# Fitting a helical minibinder to a mycobacterial MerR-type protein

A site built from helices poses a chemical problem: its nonpolar side chains lie among charged ones, and a binder has to cover the surface without stranding a charge away from water. Here the target was an HTH merR-type domain-containing protein from an unclassified Mycobacterium, and the binder was a 75-residue minibinder with two helices. All structures and binding effects below were model predictions, so experiments might show something different.

Target sequence: MWEVELSRVEEAWVVETKLSIGEFAALTHLSVRALRRYHRQELLEPAVIHPRTGYRYYEFDQIPTARVIHQLRQFDVPLSEVRAILQTDDPGLRAEVIAGHLRRLEDHIDRTQAAVASLRLLLGGAHATTESAASSITSATAPG

Starting binder: DDDDESEEARARRARFLRFYERMRARIDSHQRELRRLLREASSEAQAREILANLRKLKDLERELRAFYEEERRRR

A model of the two together, with the target as the first chain:
């Protein structure tokens, strides 16, 4: 029966190309319950829902959005604002101003990261210094 | 004898604690700025960039805390 063959091909294609809700949860660090909630709230919908079982399947390209939703909620962003962020695509002057601020802040963050990384040299005897002593920079920084 | 070692260790600990507090304050400041930008993000892609930096700062806090705990064990 052509209908049965089409159903089997569709199921095989979904299993081979999509993520089950459990696999998606593991990759995004979300619970299955959270993903079901996001579906009900129309924040993140499965790519395919099995017509007989209702089983939810997701695509790999939905992972970034799921992570954004999760992180926004962790920072106590209200759900309505999360929805607005996901639906906003404003490439205008405001977006460029924010991008400029972000670029400058990223530079400051990188400098802070470098400063924290230098603690290994300052403390002397950290695990990493014994393993990388061949580079000889540690001998120049050892004031005791 | 242990008083001499204690004086040098005390000086080193004081320099570390000043550096630690300065770095913690910088990280806190960066986090506050990123949270402000996050509420104003103009797209999902921009929000994703801001969140990546927040994650980097969380990792940096963890690393800084590990140095603090390591310095305590040297007593």
């Amino acid at each position: 029966m052509w209908e049965v063959e089409l159903s089997r091909v569709e199921e095989a294609w979904v299993v081979e190309t999509k993520l089950s809700i459990g696999e998606f949860a593991a990759l995004t660090h979300l619970s299955v319950r959270a993903l079901r909630r996001y579906h009900r709230q129309e924040l993140l919908e499965p790519a395919v829902i099995h017509p007989r079982t209702g089983y939810r399947y997701y695509e790999f390209d939905q992972i970034p959005t799921a992570r954004v939703i999760h992180q926004l909620r962790q920072f106590d962003v209200p759900l309505s604002e999360v929805r607005a962020i996901l639906q906003t695509d404003d490439p205008g002057l405001r977006a460029e101003v924010i991008a400029g601020h972000l670029r400058r802040l990223e530079d400051h963050i990188d400098r802070t990261q470098a400063a924290v990384a230098s603690l290994r040299l300052l403390l002397g005897g950290a695990h990493a210094t014994t393993e990388s002593a061949a580079s000889s920079i540690t001998s120049a920084t050892a004031p005791g | 004898d242990d008083d001499d070692e204690s004086e040098e260790a005390r000086a080193r600990r004081a320099r570390f604690l000043r550096f630690y507090e300065r770095m913690r304050a910088r990280i806190d400041s960066h986090q506050r700025e990123l949270r402000r930008l996050l509420r104003e993000a103009s797209s999902e892609a921009q929000a994703r960039e801001i969140l990546a930096n927040l994650r980097k700062l969380k990792d940096l806090e963890r690393e800084l805390r590990a140095f603090y705990e390591e310095e305590r064990r040297r007593r």

## The surface around target Leu105 and Ile109

Trial 1 made E44T+L57W in the binder's second helix. Glu44 had hydrogen-bonded to target Thr65 and touched Leu86, while Leu57 rested on target Ile109. Introduced into the starting design, the pair produced a large predicted loss in binding. The model could no longer place the binder reliably. Tryptophan may have been too bulky, but losing the glutamate could also have mattered.

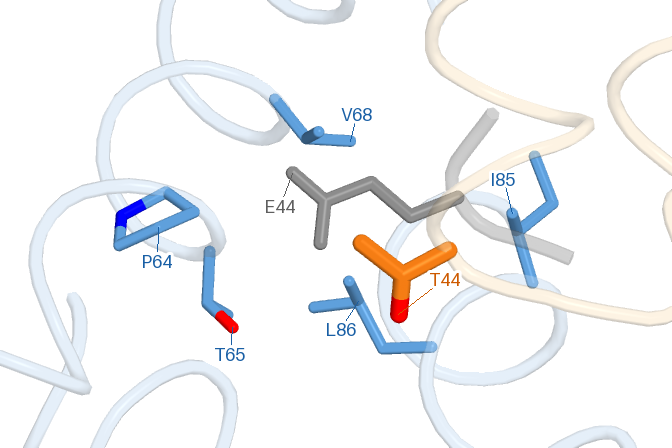
E44T near target Thr65, Val68 and Leu86, with the old side chain gray, the new one orange and target residues blue. The close-ups each come from a single predicted structure, whose polar contacts are dashed; a bond that most other predictions lack is treated as absent in the text.

Trial 2, L34F+R48F, replaced a leucine lying against target Leu105 and Ile109 and an arginine touching target Val68. Computationally, this binder bound far less favorably than the start. No dependable binding arrangement emerged, perhaps because a rigid ring did not fit at one of these positions.

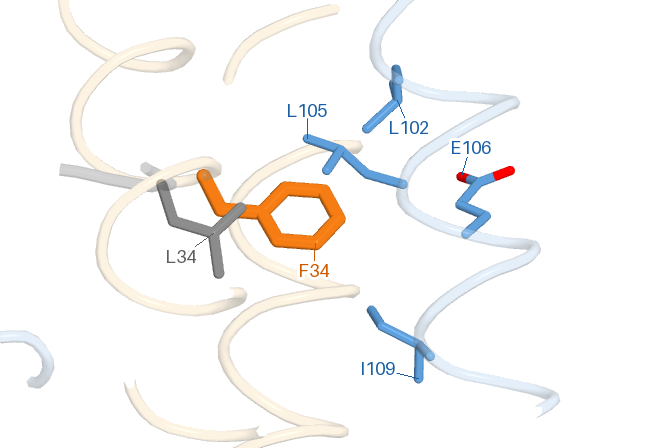
L34F among target Leu102, Leu105, Glu106 and Ile109.

In trial 3, E33Q+L57M changed residues that touched target Leu105 and Ile109, respectively. According to the model, the pair likely had no real effect on binding, and it was not kept. Both new side chains retained those partners, although binder Arg26 left target Thr112. Substitutes of similar size were apparently tolerated.

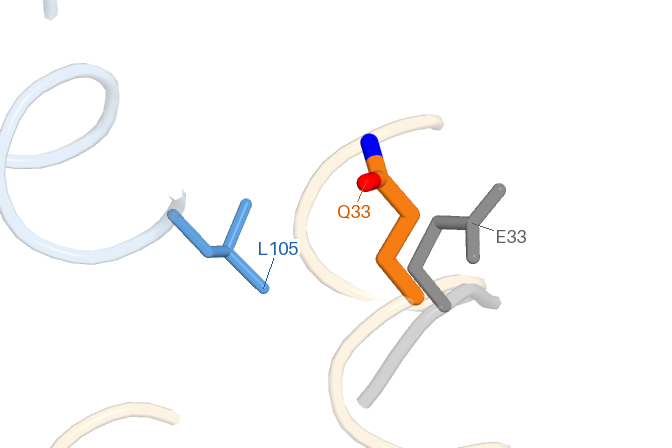
E33Q beside target Leu105.

## The flanks and the turn between the binder's helices

Trial 4 tested L51T+R74F. Binder Leu51 had covered target Val68, Gln71, Leu72 and Phe75, and Arg74 had hydrogen-bonded to the backbone of target Leu123. The mutations produced a predicted loss against the best design so far, still the start. The binder shifted, and neither new residue held a contact. Threonine was plausibly too small and polar for that patch, and a phenylalanine side chain cannot donate arginine's hydrogen bond.

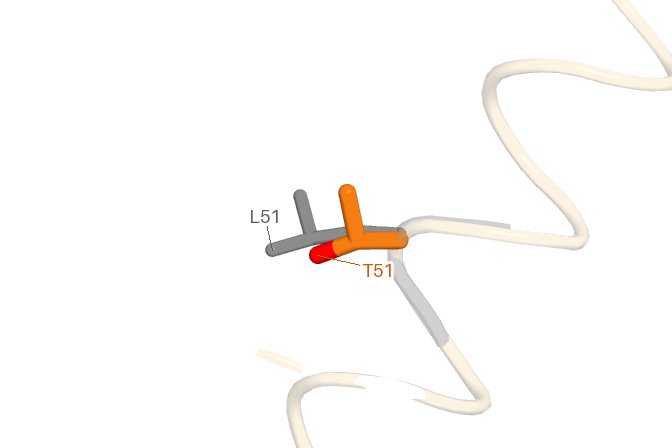
L51T, with the old binder laid onto the new pose and no target residue near enough to draw.

Trial 5 combined E8K+Q46S. Binder Glu8 had no regular partner, whereas Gln46 hydrogen-bonded to the backbone of target Ala95 and leaned on Ile98. In the calculation, the variant bound less favorably than the start. Neither replacement engaged the target, and nearby binder Glu40 and Ser42 lost contacts. Serine was probably too short to span the gap that glutamine had bridged.

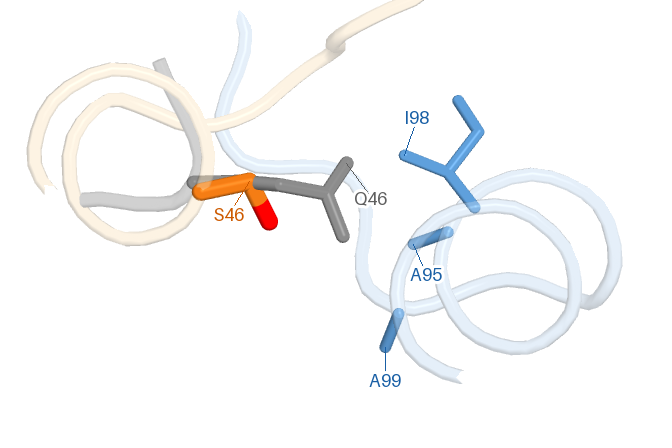
Q46S near target Ala95, Ile98 and Ala99.

Trial 6, R26H+R39K, exchanged one arginine lying on target Thr112 and another salt-bridged to target Glu81. The model indicated that this likely diminished binding greatly. His26 only grazed Thr112, and Lys39 formed no lasting contact. Keeping the positive charge did not keep the salt bridge, suggesting that arginine's reach mattered at one or both positions.

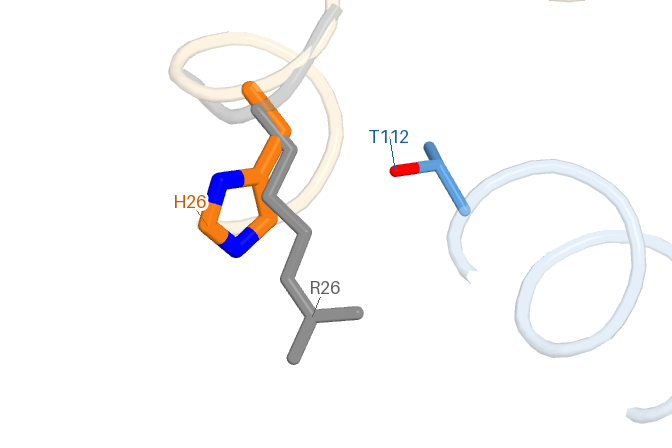
R26H beside target Thr112, with the old binder laid onto the new pose.

Trial 7 made L34E+E44R, altering the leucine on target Leu105 and Ile109 and the glutamate bonded to target Thr65. Put into the starting design, these produced a steep drop in predicted binding. The binder's position became uncertain. Burying a carboxylate among aliphatic side chains is costly and was a likely cause, though the charge reversal at position 44 was not tested separately.

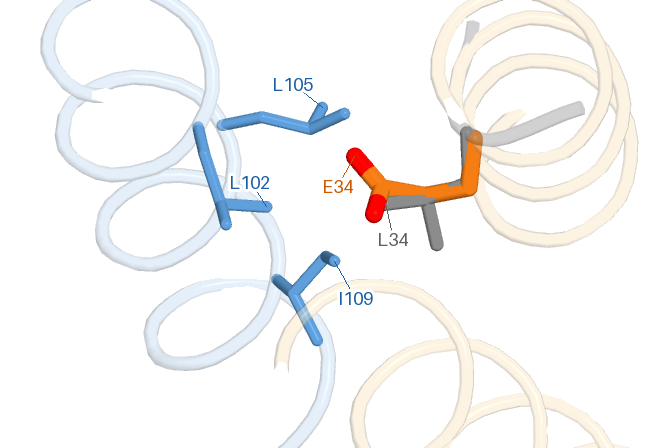
L34E near target Leu102, Leu105 and Ile109, with the variant laid onto the earlier design's pose.

In trial 8, F19I+E49W replaced a ring resting on target Ala115 and Leu119 and a glutamate that just brushed target Leu102. Computed binding was much less favorable than for the start. Ile19 kept Leu119 but traded Ala115 for Ile137, while Trp49 met target Ala99, Leu102 and Arg103 and hydrogen-bonded to Glu106. Binder Ser42 lost its packing against target Ala95, but the contacts did not readily explain so large a decline.

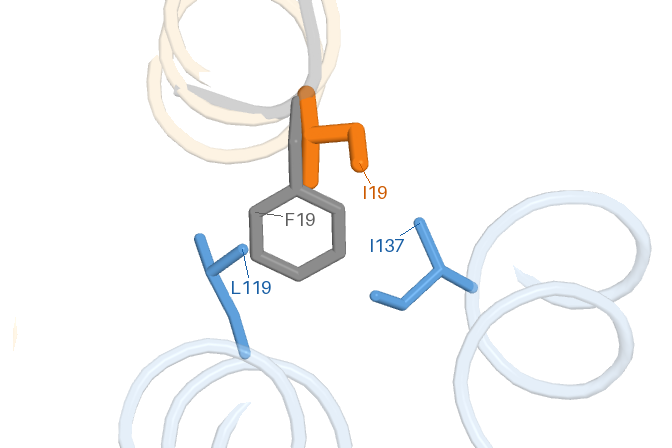
F19I with target Leu119 and Ile137, the old binder laid onto the new pose.

Trial 9 was S42N+E71M. Ser42, in the binder's turn, had shared a backbone hydrogen bond with target Asp90 and touched Ala95, while Glu71 skimmed target Leu123. By the model's account, the pair likely weakened binding. Asn42 kept Ala95 but lost the hydrogen bond, and Met71 found no partner. The turn may have suited a smaller residue.

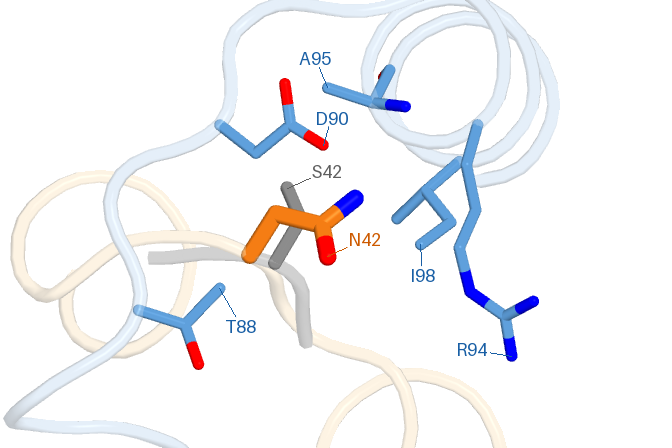
S42N near target Asp90, Arg94 and Ala95.

Trial 10, R39P+L54I, changed the arginine paired with target Glu81 and a leucine against target Phe75. In the starting design, this produced a loss in modelled binding. Both contacts disappeared, as did some made by binder Leu37, Leu38 and Glu40. Proline lacks the backbone NH that a helix uses for hydrogen bonding, so it may have distorted that stretch.

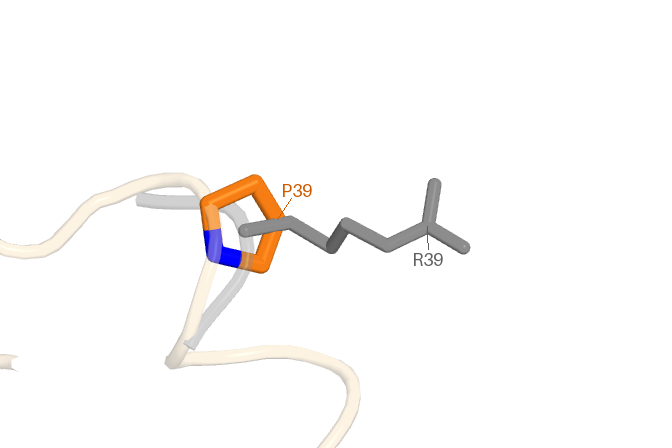
R39P, with the old binder laid onto the new pose and no target residue within drawing range.

Trial 11 introduced L34Y+S43Y. Binder Leu34 sat against target Leu105 and Ile109, and Ser43 lightly touched target Ile85, Thr88 and Asp89. Computationally, the variant bound far less favorably than the start. It had no trustworthy docked structure to inspect, though crowding by either tyrosine was a reasonable guess.

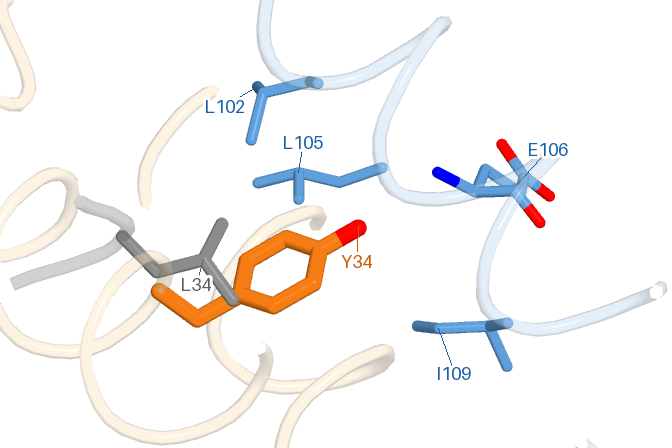
L34Y among target Leu102, Leu105, Glu106 and Ile109.

## The first helix and the target surface from Val68 to Leu105

Trial 12 made E33F+R36L. Binder Glu33 had touched only target Leu105, and Arg36 had no consistent contact. From what the model said, the pair likely enhanced binding, and it became the best design so far. The binder shifted, with Phe33 against target Phe75, Val77, His101 and Leu105, and Leu36 against Val68, Gln71, Leu72 and Phe75. Binder Glu40 gained target Ile85 and Leu86, while binder Leu38, Arg48 and Leu51 gave up contacts.

Swapping charged side chains for hydrophobic ones probably let the first helix bury this largely nonpolar patch. Glutamine at position 33 had reached nothing new, so removing that charge alone seemed insufficient. Neither mutation could be credited separately.

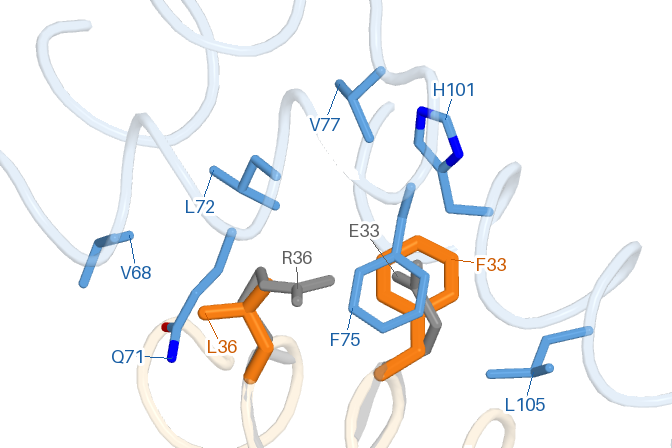
E33F+R36L with target Val68, Leu72, Phe75, Val77, His101 and Leu105, the old binder laid onto the new pose.

Trial 13, F33Y+L36F, enlarged both new residues where they flanked target Phe75. Introduced into the best design so far, it produced a predicted loss in binding. Tyr33 added target Leu72 and a hydrogen bond to His101, while Phe36 reached Ile85 but left Gln71 and Phe75. Binder Arg39 and Glu40 also lost contacts. The extra bulk may have disturbed the fit more than a hydrogen bond could repay.

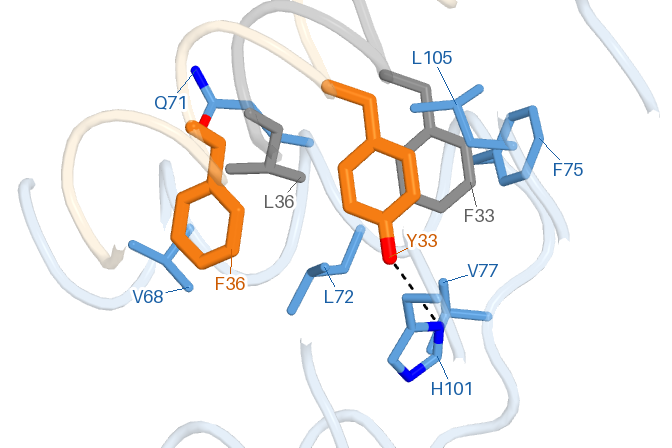
F33Y+L36F with target Val68, Gln71, Leu72, Phe75 and His101.

Trial 14 tested S42Y+N53F. Binder Ser42 now hydrogen-bonded to the backbone of target Ala95, and Asn53 bonded to target Glu106 while touching Ile109. The variant was computed to bind far less favorably than the best design so far. The model settled on no reliable complex. Large rings plausibly fitted poorly where compact polar residues had approached the target closely.

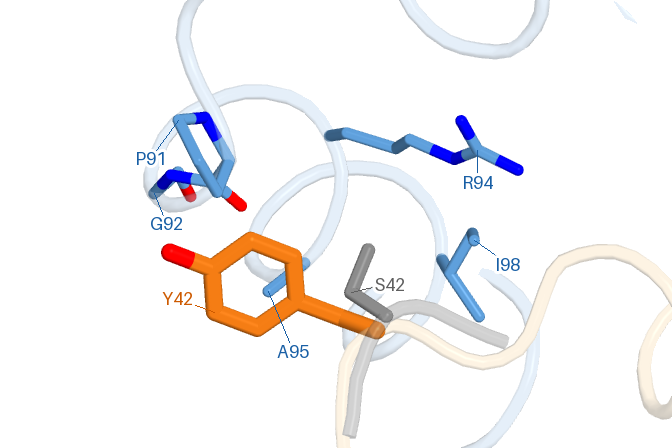
S42Y near target Pro91, Arg94 and Ala95, with the variant laid onto the earlier design's pose.

In trial 15, L34M+L37F replaced one leucine touching target Leu105 and another against target Ile98, His101 and Leu102. The model suggested that binding likely fell sharply, and it could not position the binder with confidence. Both replacements were hydrophobic, so shape was the likelier problem.

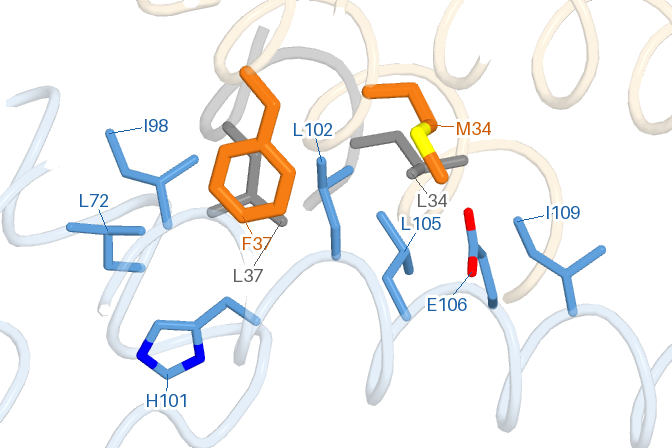
L34M+L37F among target Leu72, Ile98, His101, Leu102, Leu105 and Ile109.

Trial 16 made E40F+L60S. Binder Glu40 lay against target Ile85 and Leu86 and held Arg94 through a salt bridge and a backbone hydrogen bond. Binder Leu60 touched target Thr112, Gln113 and Val116. Added to the best design so far, the pair produced a predicted gain in binding and was kept. Phe40 covered target Val68, Ile85 and Leu86 without the Arg94 bonds, and Ser60 only brushed Gln113 and Val116. Binder Ile27 gained target Thr112, and Leu34 regained Ile109. A ring probably suited that nonpolar spot better than a carboxylate, although the smaller serine might also have helped the helices settle.

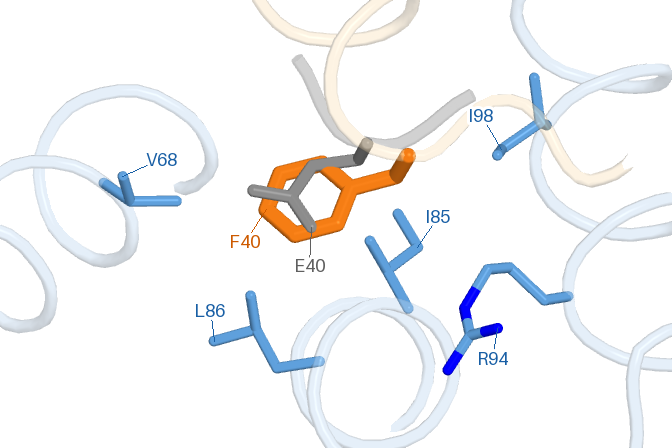
E40F with target Val68, Ile85, Leu86, Arg94 and Ile98.

## The interface as a whole

The best design overall carried E33F+R36L+E40F+L60S. It was predicted to bind far better than the start, with a confidently modelled interface.

Final binder: DDDDESEEARARRARFLRFYERMRARIDSHQRFLRLLLRFASSEAQAREILANLRKLKDSERELRAFYEEERRRR

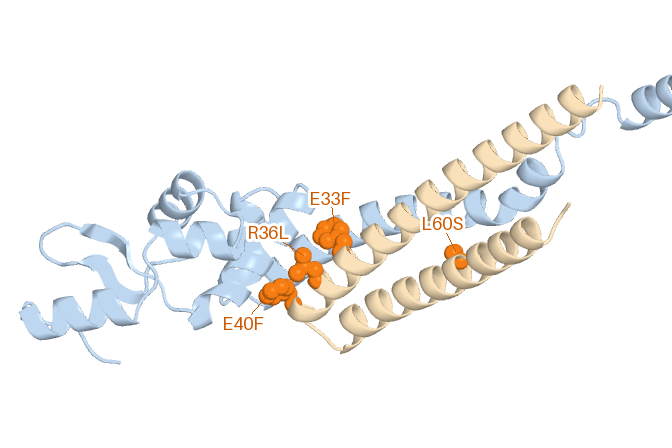
The final complex, with the target pale blue, the binder pale orange and side chains that differ from the start as orange spheres.

The predictions favored a hydrophobic face on the binder's first helix, with phenylalanine at 33 and 40 and leucine at 36 covering the target patch around Val68, Phe75 and Ile85. Beside these, they favored keeping Leu34 and Leu37. Every variant that replaced Leu34 fared much worse, though each carried a second mutation. Farther along, binder Phe16, Phe19, Met23, Leu64 and Phe67 supplied nonpolar cover around target Val116 and Leu119.

Polar residues were favored in and near the turn, where small Ser42 and longer Gln46 hydrogen-bonded to the target backbone. Binder His30 and Lys56, neither of them varied, held target Thr112 and Asp110. The predictions argued against charge or aromatic bulk at 34, larger residues in the turn, shortening Gln46, proline at 39, and enlarging Phe33 and Leu36 together. Overall, they favored well-fitted nonpolar side chains on the target's nonpolar patch, even at the cost of a salt bridge.